A minibinder against a chalcone isomerase-like protein

The target was a chalcone isomerase-like protein from Aquimarina, possibly a single domain of it. The site combined strands, helical positions and several loop phenylalanines. All structures and binding changes described here came from computational modelling, and none was measured.

Target sequence: MKKLSLLFILLAIVGTTQAQVQVGDATLPSTVTFSGEDLTINGAGMREKFFFDIYAGGLYLKKKSTSASSIAAADETMAIKLHILSGMMSRSKMESALRDGFKKSTKGNTASLDKRINTFVGFIKDEIEEGQIYDIVYEKGKGSVIYKDGVEKGYVEGLDFKKALFNIWIGNNPADKGLKNEMLGAF

Starting binder, 64 residues: SDQALIESYDRKRDAIRADLMRAGARAGEQGKAQVIEDYWRKMKPLRAVYRREFIAGGWAGHLQ

Modelled complex:
């Protein structure tokens, strides 16, 4: 990985070098495409636990914004990319983090979302491994979709669900305050 | 305690971030890549120091 990553970086320097955004020692793409829509990275940061890097996370929007509330409320295609950096992230820890995140993002009021939360977390069936890419994408006209390494695992409808979901990262009670600030590009 | 270590880290991270918010506001879009690079250049050794102190304090089991 590291020797191959260095070779890849050298090739990128010869070509287009603006295609990546730095997150610690990792990089994320500066643009992505979902549902035929091009999205630009709004900001990116590190999810950490007790100073250990867990994943690099990026927020992708059609138009840059620093307004968490506007982003969460918008019926517009947008994405959160998670690049897993540590084997300490297990499938069960990811499920627990999502369930706890929904509880925090809704201030404990999950009743209208419970069935959809169960469905959504149920799409994460495989063990989590370092190097895996998860994309959590709100696709206008469809819903909130999970992709694992580019393969769609399922989706859940509703803008109310999307708002609660994205507020796990950018809401008032975020999973990681530092990551929220880095995703919002408020450097 | 690990709480005290976390609070100390948070203060230093917040100071670094505040400095880089000011630099980013002055740099415009063309200068933001350098500001992001400067941020991680400062954050990487900071995180390494605190990670080492966390392990030395015997708190690595809290990751489980």
């Amino acid at each position: 990985m590291k020797k191959l990553s260095l070779l890849f970086i050298l090739l990128a320097i010869v070509g287009t070098t603006q295609a990546q955004v730095q997150v610690g020692d990792a990089t994320l793409p500066s643009t992505v495409t979902f549902s035929g829509e091009d999205l630009t990275i709004n900001g990116a940061g590190m999810r950490e636990k007790f100073f250990f890097d867990i994943y690099a996370g990026g927020l992708y929007l059609k138009k840059k914004s620093t307004s968490a509330s506007s982003i969460a409320a918008a019926d517009e295609t947008m994405a959160i990319k998670l690049h897993i950096l540590s084997g300490m992230m297990s499938r069960s820890k990811m499920e627990s983090a999502l369930r706890d995140g929904f509880k925090k993002s809704t201030k404990g009021n999950t009743a209208s979302l419970d069935k959809r939360i169960n469905t959504f977390v149920g799409f994460i069936k495989d063990e989590i491994e370092e190097g895996q890419i998860y994309d959590i994408v709100y696709e206008k006209g469809k819903g909130s979709v999970i992709y694992k390494d580019g393969v769609e695992k399922g989706y859940v409808e509703g803008l109310d669900f999307k708002k609660a979901l994205f507020n796990i990262w950018i809401g008032n009670n975020p999973a990681d305050k530092g990551l929220k600030n880095e995703m919002l590009g408020a450097f | 305690s690990d709480q005290a270590l976390i609070e100390s880290y948070d203060r230093k991270r917040d100071a670094i971030r505040a400095d880089l918010m000011r630099a980013g506001a002055r740099a415009g879009e063309q200068g933001k890549a350098q500001v992001i690079e400067d941020y991680w250049r400062k954050m990487k050794p900071l995180r390494a120091v605190y990670r080492r102190e966390f392990i030395a304090g015997g708190w690595a089991g809290h990751l489980q």

At the start, all three binder helices helped surround the target's Phe50, Phe51 and Phe52, while helix 2 also reached its Gln22, Phe187 and several acidic residues. Each step was compared with the parent sequence, meaning the best design up to that point.

The binder was first altered by His62 to Arg, and its predicted grip stayed about as it was. In helix 3, histidine had rested against the target's Phe50, whereas arginine found no lasting partner, suggesting that this contact was dispensable. The mutation was not kept.

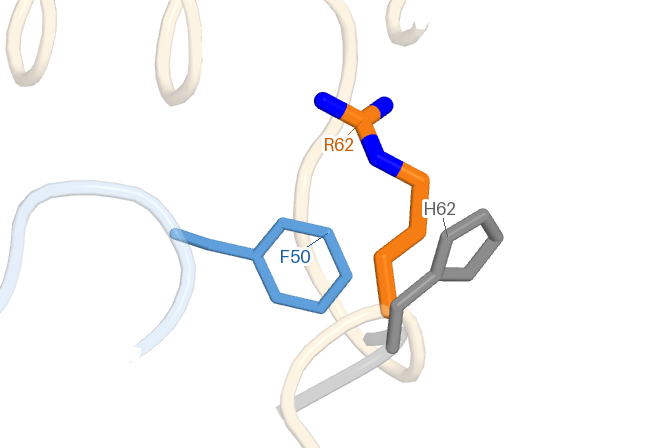
Binder His62 to Arg beside target Phe50, with the old side chain gray, the new one orange and the target blue. In every panel, a dashed line is a polar contact in that particular model; the text follows the consensus of the predictions, so the two can differ.

Trp40 to Leu with Tyr50 to Ile, both in helix 2, strongly disfavored predicted binding and were discarded. Tryptophan had covered the target's Gln22, Val23, Gly24 and Met46 and hydrogen-bonded to the Gln22 backbone, while tyrosine had leaned on its Phe51. The variant could not be placed reliably on the target. Smaller aliphatic side chains may have left these surfaces poorly covered, but neither mutation could be blamed alone.

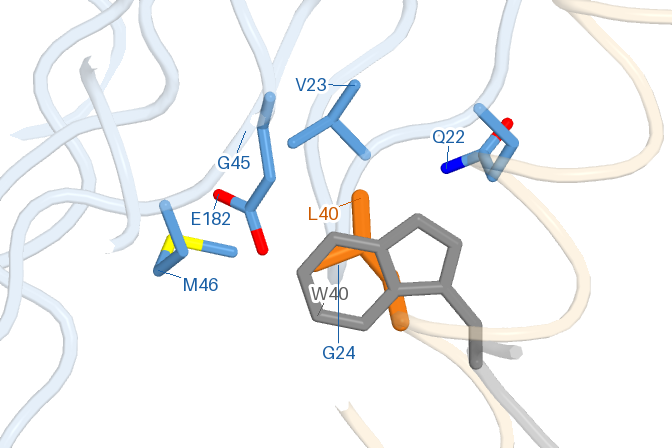
Binder Trp40 to Leu among target Gln22, Val23, Gly24 and Met46.

Next came Glu37 to Leu, and predicted binding held. This helix 2 position went from grazing the target's Gln22 to packing against it. A nonpolar contact with that polar residue apparently offered little, and the parent sequence stood.

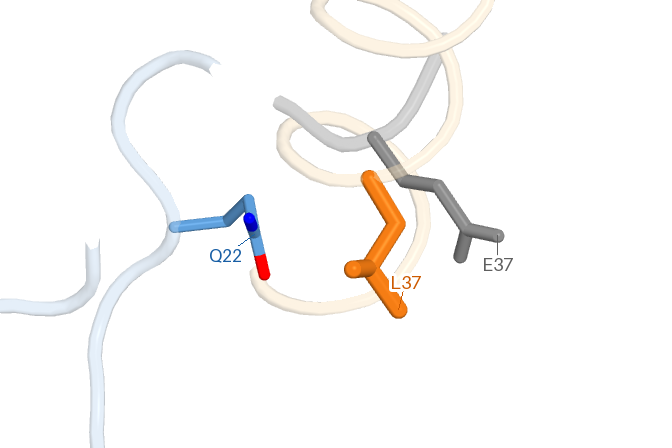
Binder Glu37 to Leu beside target Gln22.

Carrying Tyr9 to Phe, the binder was essentially unchanged in modelled binding. The helix 1 ring still lay against the target's Glu48 and Phe51, but losing the hydroxyl removed its hydrogen bond to Glu48. Elsewhere, binder Arg17 gained one to the backbone of target Asn181, perhaps compensating. Tyr9 was retained.

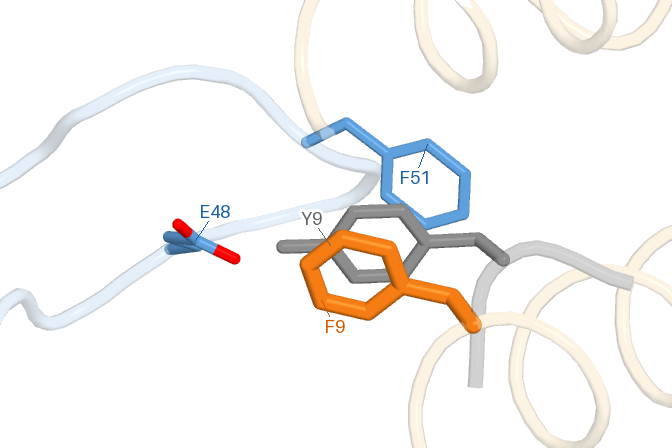
Binder Tyr9 to Phe with target Glu48 and Phe51.

The Met21 to Val variant showed much the same predicted binding and was set aside. Methionine in helix 1 had only brushed the target's Ala186 and Phe187, and the shorter valine brushed just Ala186, so there was probably little to lose. Binder Ile6 also came away from target Phe50.

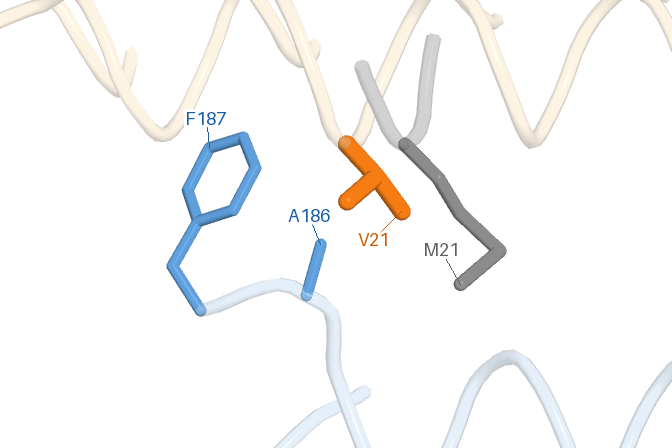
Binder Met21 to Val near target Ala186 and Phe187.

Computed affinity following Arg13 to Tyr turned out about the same. Arginine in helix 1 had scarcely reached the target's Glu48 and Gly178, whereas tyrosine settled on Gly178 and hydrogen-bonded to its backbone. Binder Arg17 also bonded to the backbone of target Asn181. However, binder Tyr9 and Trp40 lost their packing on target Glu48 and Met46, respectively, possibly cancelling the gains. Arg13 stayed.

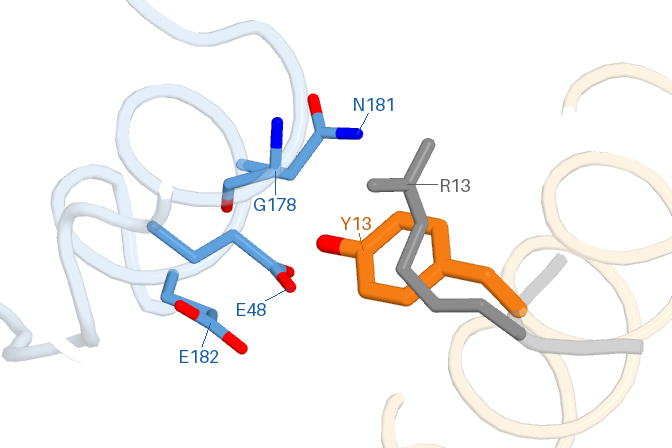
Binder Arg13 to Tyr with target Glu48, Gly178, Asn181 and Glu182.

The binder was then altered by Glu37 to His, leaving its expected grip much as before. Histidine, like glutamate, only skimmed the target's Gln22, and it was not adopted. With three different side chains faring alike, this position seemed peripheral.

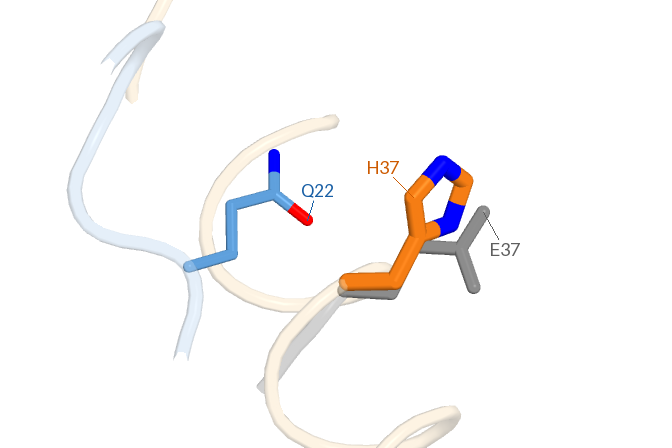
Binder Glu37 to His beside target Gln22.

Leu63 to Pro with Gln64 to His, at the binder's C-terminus, had a roughly neutral influence on predicted binding. Leucine had nestled against the target's Lys49, Phe50, Phe52 and Met88 and made a backbone hydrogen bond to its Lys93, which glutamine lightly touched. Neither replacement kept a steady contact, so the contacts did not explain the tolerance. The pair was not carried forward.

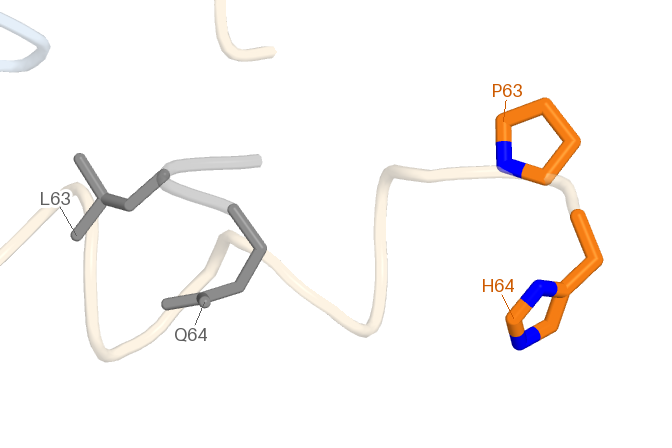
Binder Leu63 to Pro and Gln64 to His, with the old binder overlaid on the new pose and no target residue near enough to draw.

The next step paired Leu20 to Pro with Ala25 to Tyr, and predicted binding worsened. Both lay in helix 1. Proline gave up leucine's faint contact with target Phe187, and position 25 had no steady partner either way. Binder Trp59 gained packing on target Phe52, but binder Tyr9 and His62 lost theirs on target Glu48 and Phe50, and binder Tyr39 lost its hydrogen bond to target Glu182. Proline lacks the backbone amide hydrogen that helices use and may have distorted this one, although it was not tested alone. Both mutations were dropped.

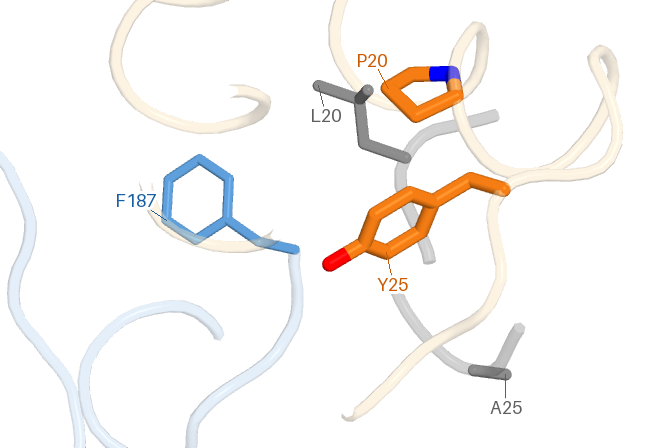
Binder Leu20 to Pro and Ala25 to Tyr, with target Phe187.

Carrying Arg47 to Lys, the binder was improved in predicted binding and became the parent sequence. In helix 2, lysine preserved the salt bridges to the target's Glu48 and Asp53 but gave up packing on its Met46. Binder Arg51 gained a salt bridge to Asp53, while binder Ile55 left target Phe52. The smaller charged group may have let both basic residues share this acidic patch.

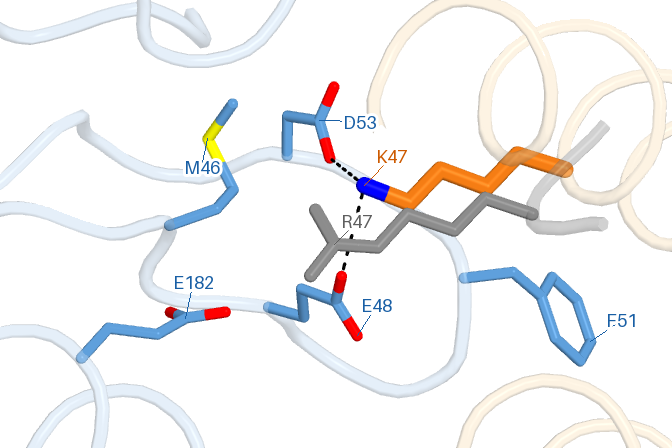
Binder Arg47 to Lys with target Met46, Glu48 and Asp53.

The variant combining Gly24 to Ser and Trp40 to Tyr showed poorer modelled binding and was rejected. Serine in helix 1, like glycine, hardly met target Phe187. Tyrosine still covered the target's Val23, Gly24 and Met46 and made hydrogen bonds to its Met46 backbone and Glu182, but lost tryptophan's hold on its Gln22. Binder Lys32 also moved away from the like-charged target Lys64. The new bonds and relieved repulsion perhaps could not replace the larger ring, though serine may have contributed to the loss.

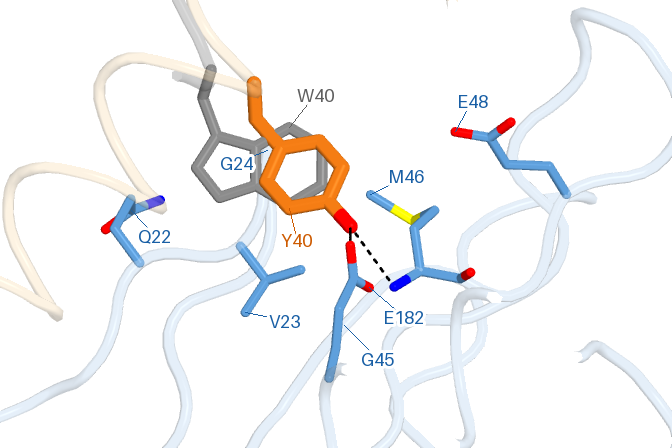
Binder Trp40 to Tyr among target Gln22, Val23, Gly24, Met46 and Glu182.

Predicted affinity following Arg17 to Phe turned out far higher. Arginine in helix 1 had made only glancing contact with the target's Gly178 and Glu182, whereas phenylalanine lay against its helical Asn181 and Glu182. Polar residues also have carbon surfaces that a ring can cover. Meanwhile, binder Arg13 gained a hydrogen bond to the target's Met46 backbone, packing on its Glu48 and a salt bridge with its Asp176, so some benefit may have been indirect. This became the parent sequence.

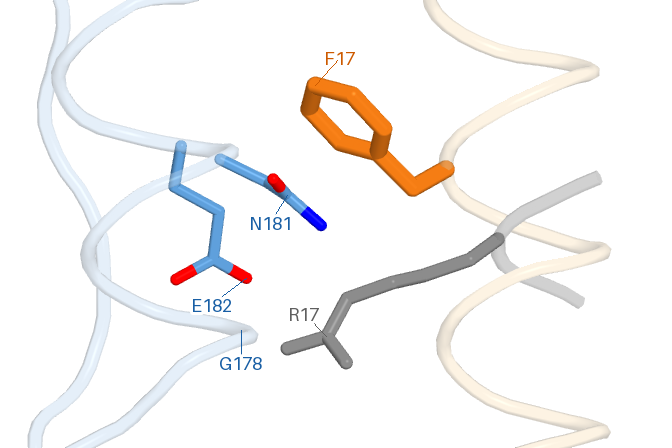
Binder Arg17 to Phe with target Gly178, Asn181 and Glu182.

The binder was next altered by Asp2 to Leu and Leu20 to Phe, and its predicted grip tightened. At the start of helix 1, leucine packed against target Phe50, which aspartate had barely reached. Further along, phenylalanine took over the packing that Leu20 by then made on target Phe187. Binder Phe54 added contact with target Phe52, although binder Arg13 lost interactions with the target's Met46, Glu48 and Glu182. Better nonpolar coverage of the target's rings was a plausible cause, but the two contributions were not separated. Both entered the parent sequence.

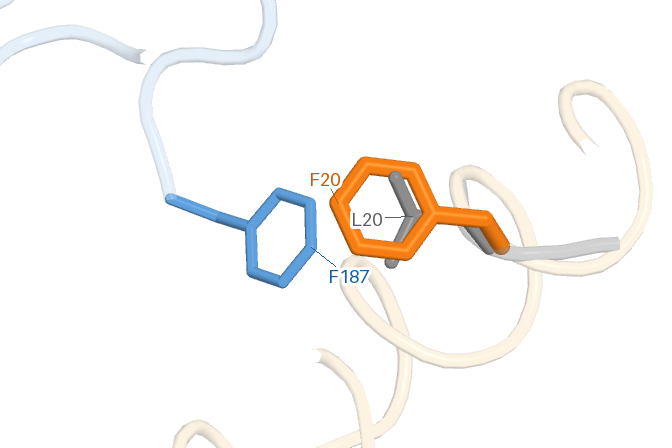
Binder Leu20 to Phe beside target Phe187.

Phe17 to Lys with Ile36 to Thr heavily disfavored computed binding, and neither was kept. Lysine traded the ring's packing on target Asn181 and Glu182 for a salt bridge to Glu182. In helix 2, the smaller, more polar threonine kept isoleucine's contact with target Gln22 but lost target Phe187. Binder Tyr9 and Met21 also lost packing on target Glu48 and Gly185. The lost packing apparently outweighed both the salt bridge and the separation of binder Lys32 from target Lys64.

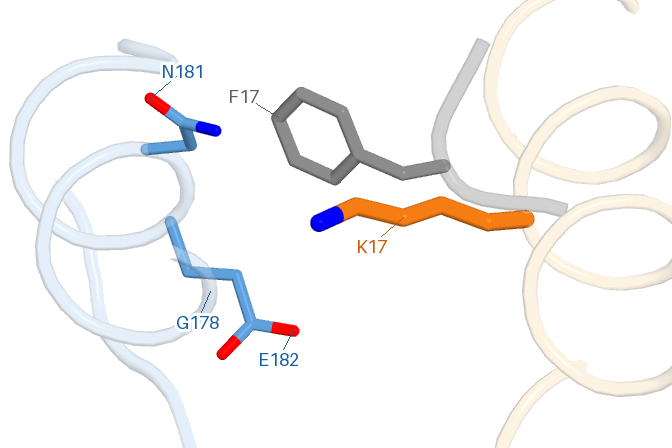
Binder Phe17 to Lys with target Gly178, Asn181 and Glu182.

Then came Tyr50 to Met, and predicted binding held. Methionine rested on target Phe51 as tyrosine had, suggesting that a flexible nonpolar side chain could stand in for this helix 2 ring. The parent sequence kept Tyr50.

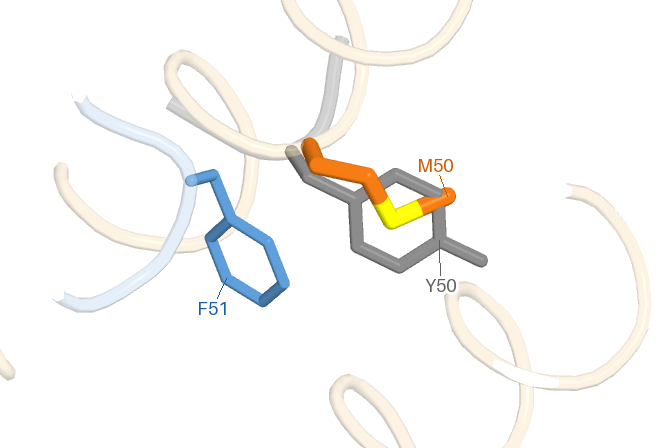
Binder Tyr50 to Met beside target Phe51.

The best design overall carried Asp2 to Leu, Arg17 to Phe, Leu20 to Phe and Arg47 to Lys. Its predicted binding was far better than the starting binder's, and its interface was modelled with confidence.

Final sequence: SLQALIESYDRKRDAIFADFMRAGARAGEQGKAQVIEDYWRKMKPLKAVYRREFIAGGWAGHLQ

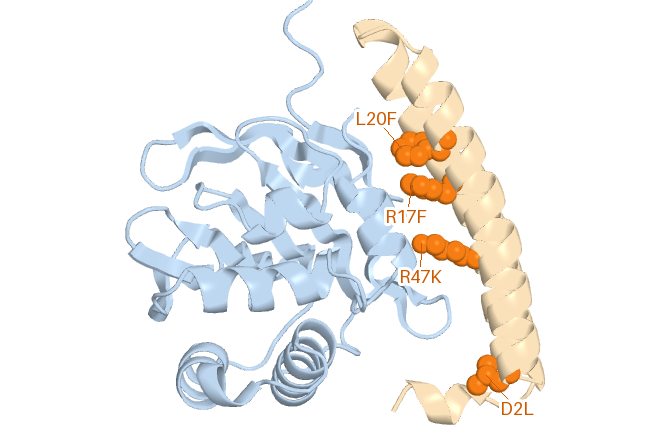
The final complex, with the target pale blue, the binder pale orange and side chains that differ from the start as orange spheres.

Taken together, the predictions favored broad nonpolar coverage around a charged patch. The clearest single gain was phenylalanine at binder position 17, against the target's Asn181 and Glu182. Lysine was preferred at position 47, facing the target's Glu48 and Asp53 with binder Arg51 alongside. Binder Leu2 and Phe20 were favored as a pair, covering target Phe50 and Phe187. Binder Trp40 and Ile36 appeared worth preserving, though that evidence came only from paired mutations. Positions 9 and 50 accepted substitutes that still covered target Phe51, and the changes tried at 13, 21, 37 and 62 to 64 made little difference. The predictions disfavored variants that shrank Trp40, put proline within helix 1, or exchanged the nonpolar side chains at 17 and 36 for charged or polar ones, even when new hydrogen bonds or salt bridges formed.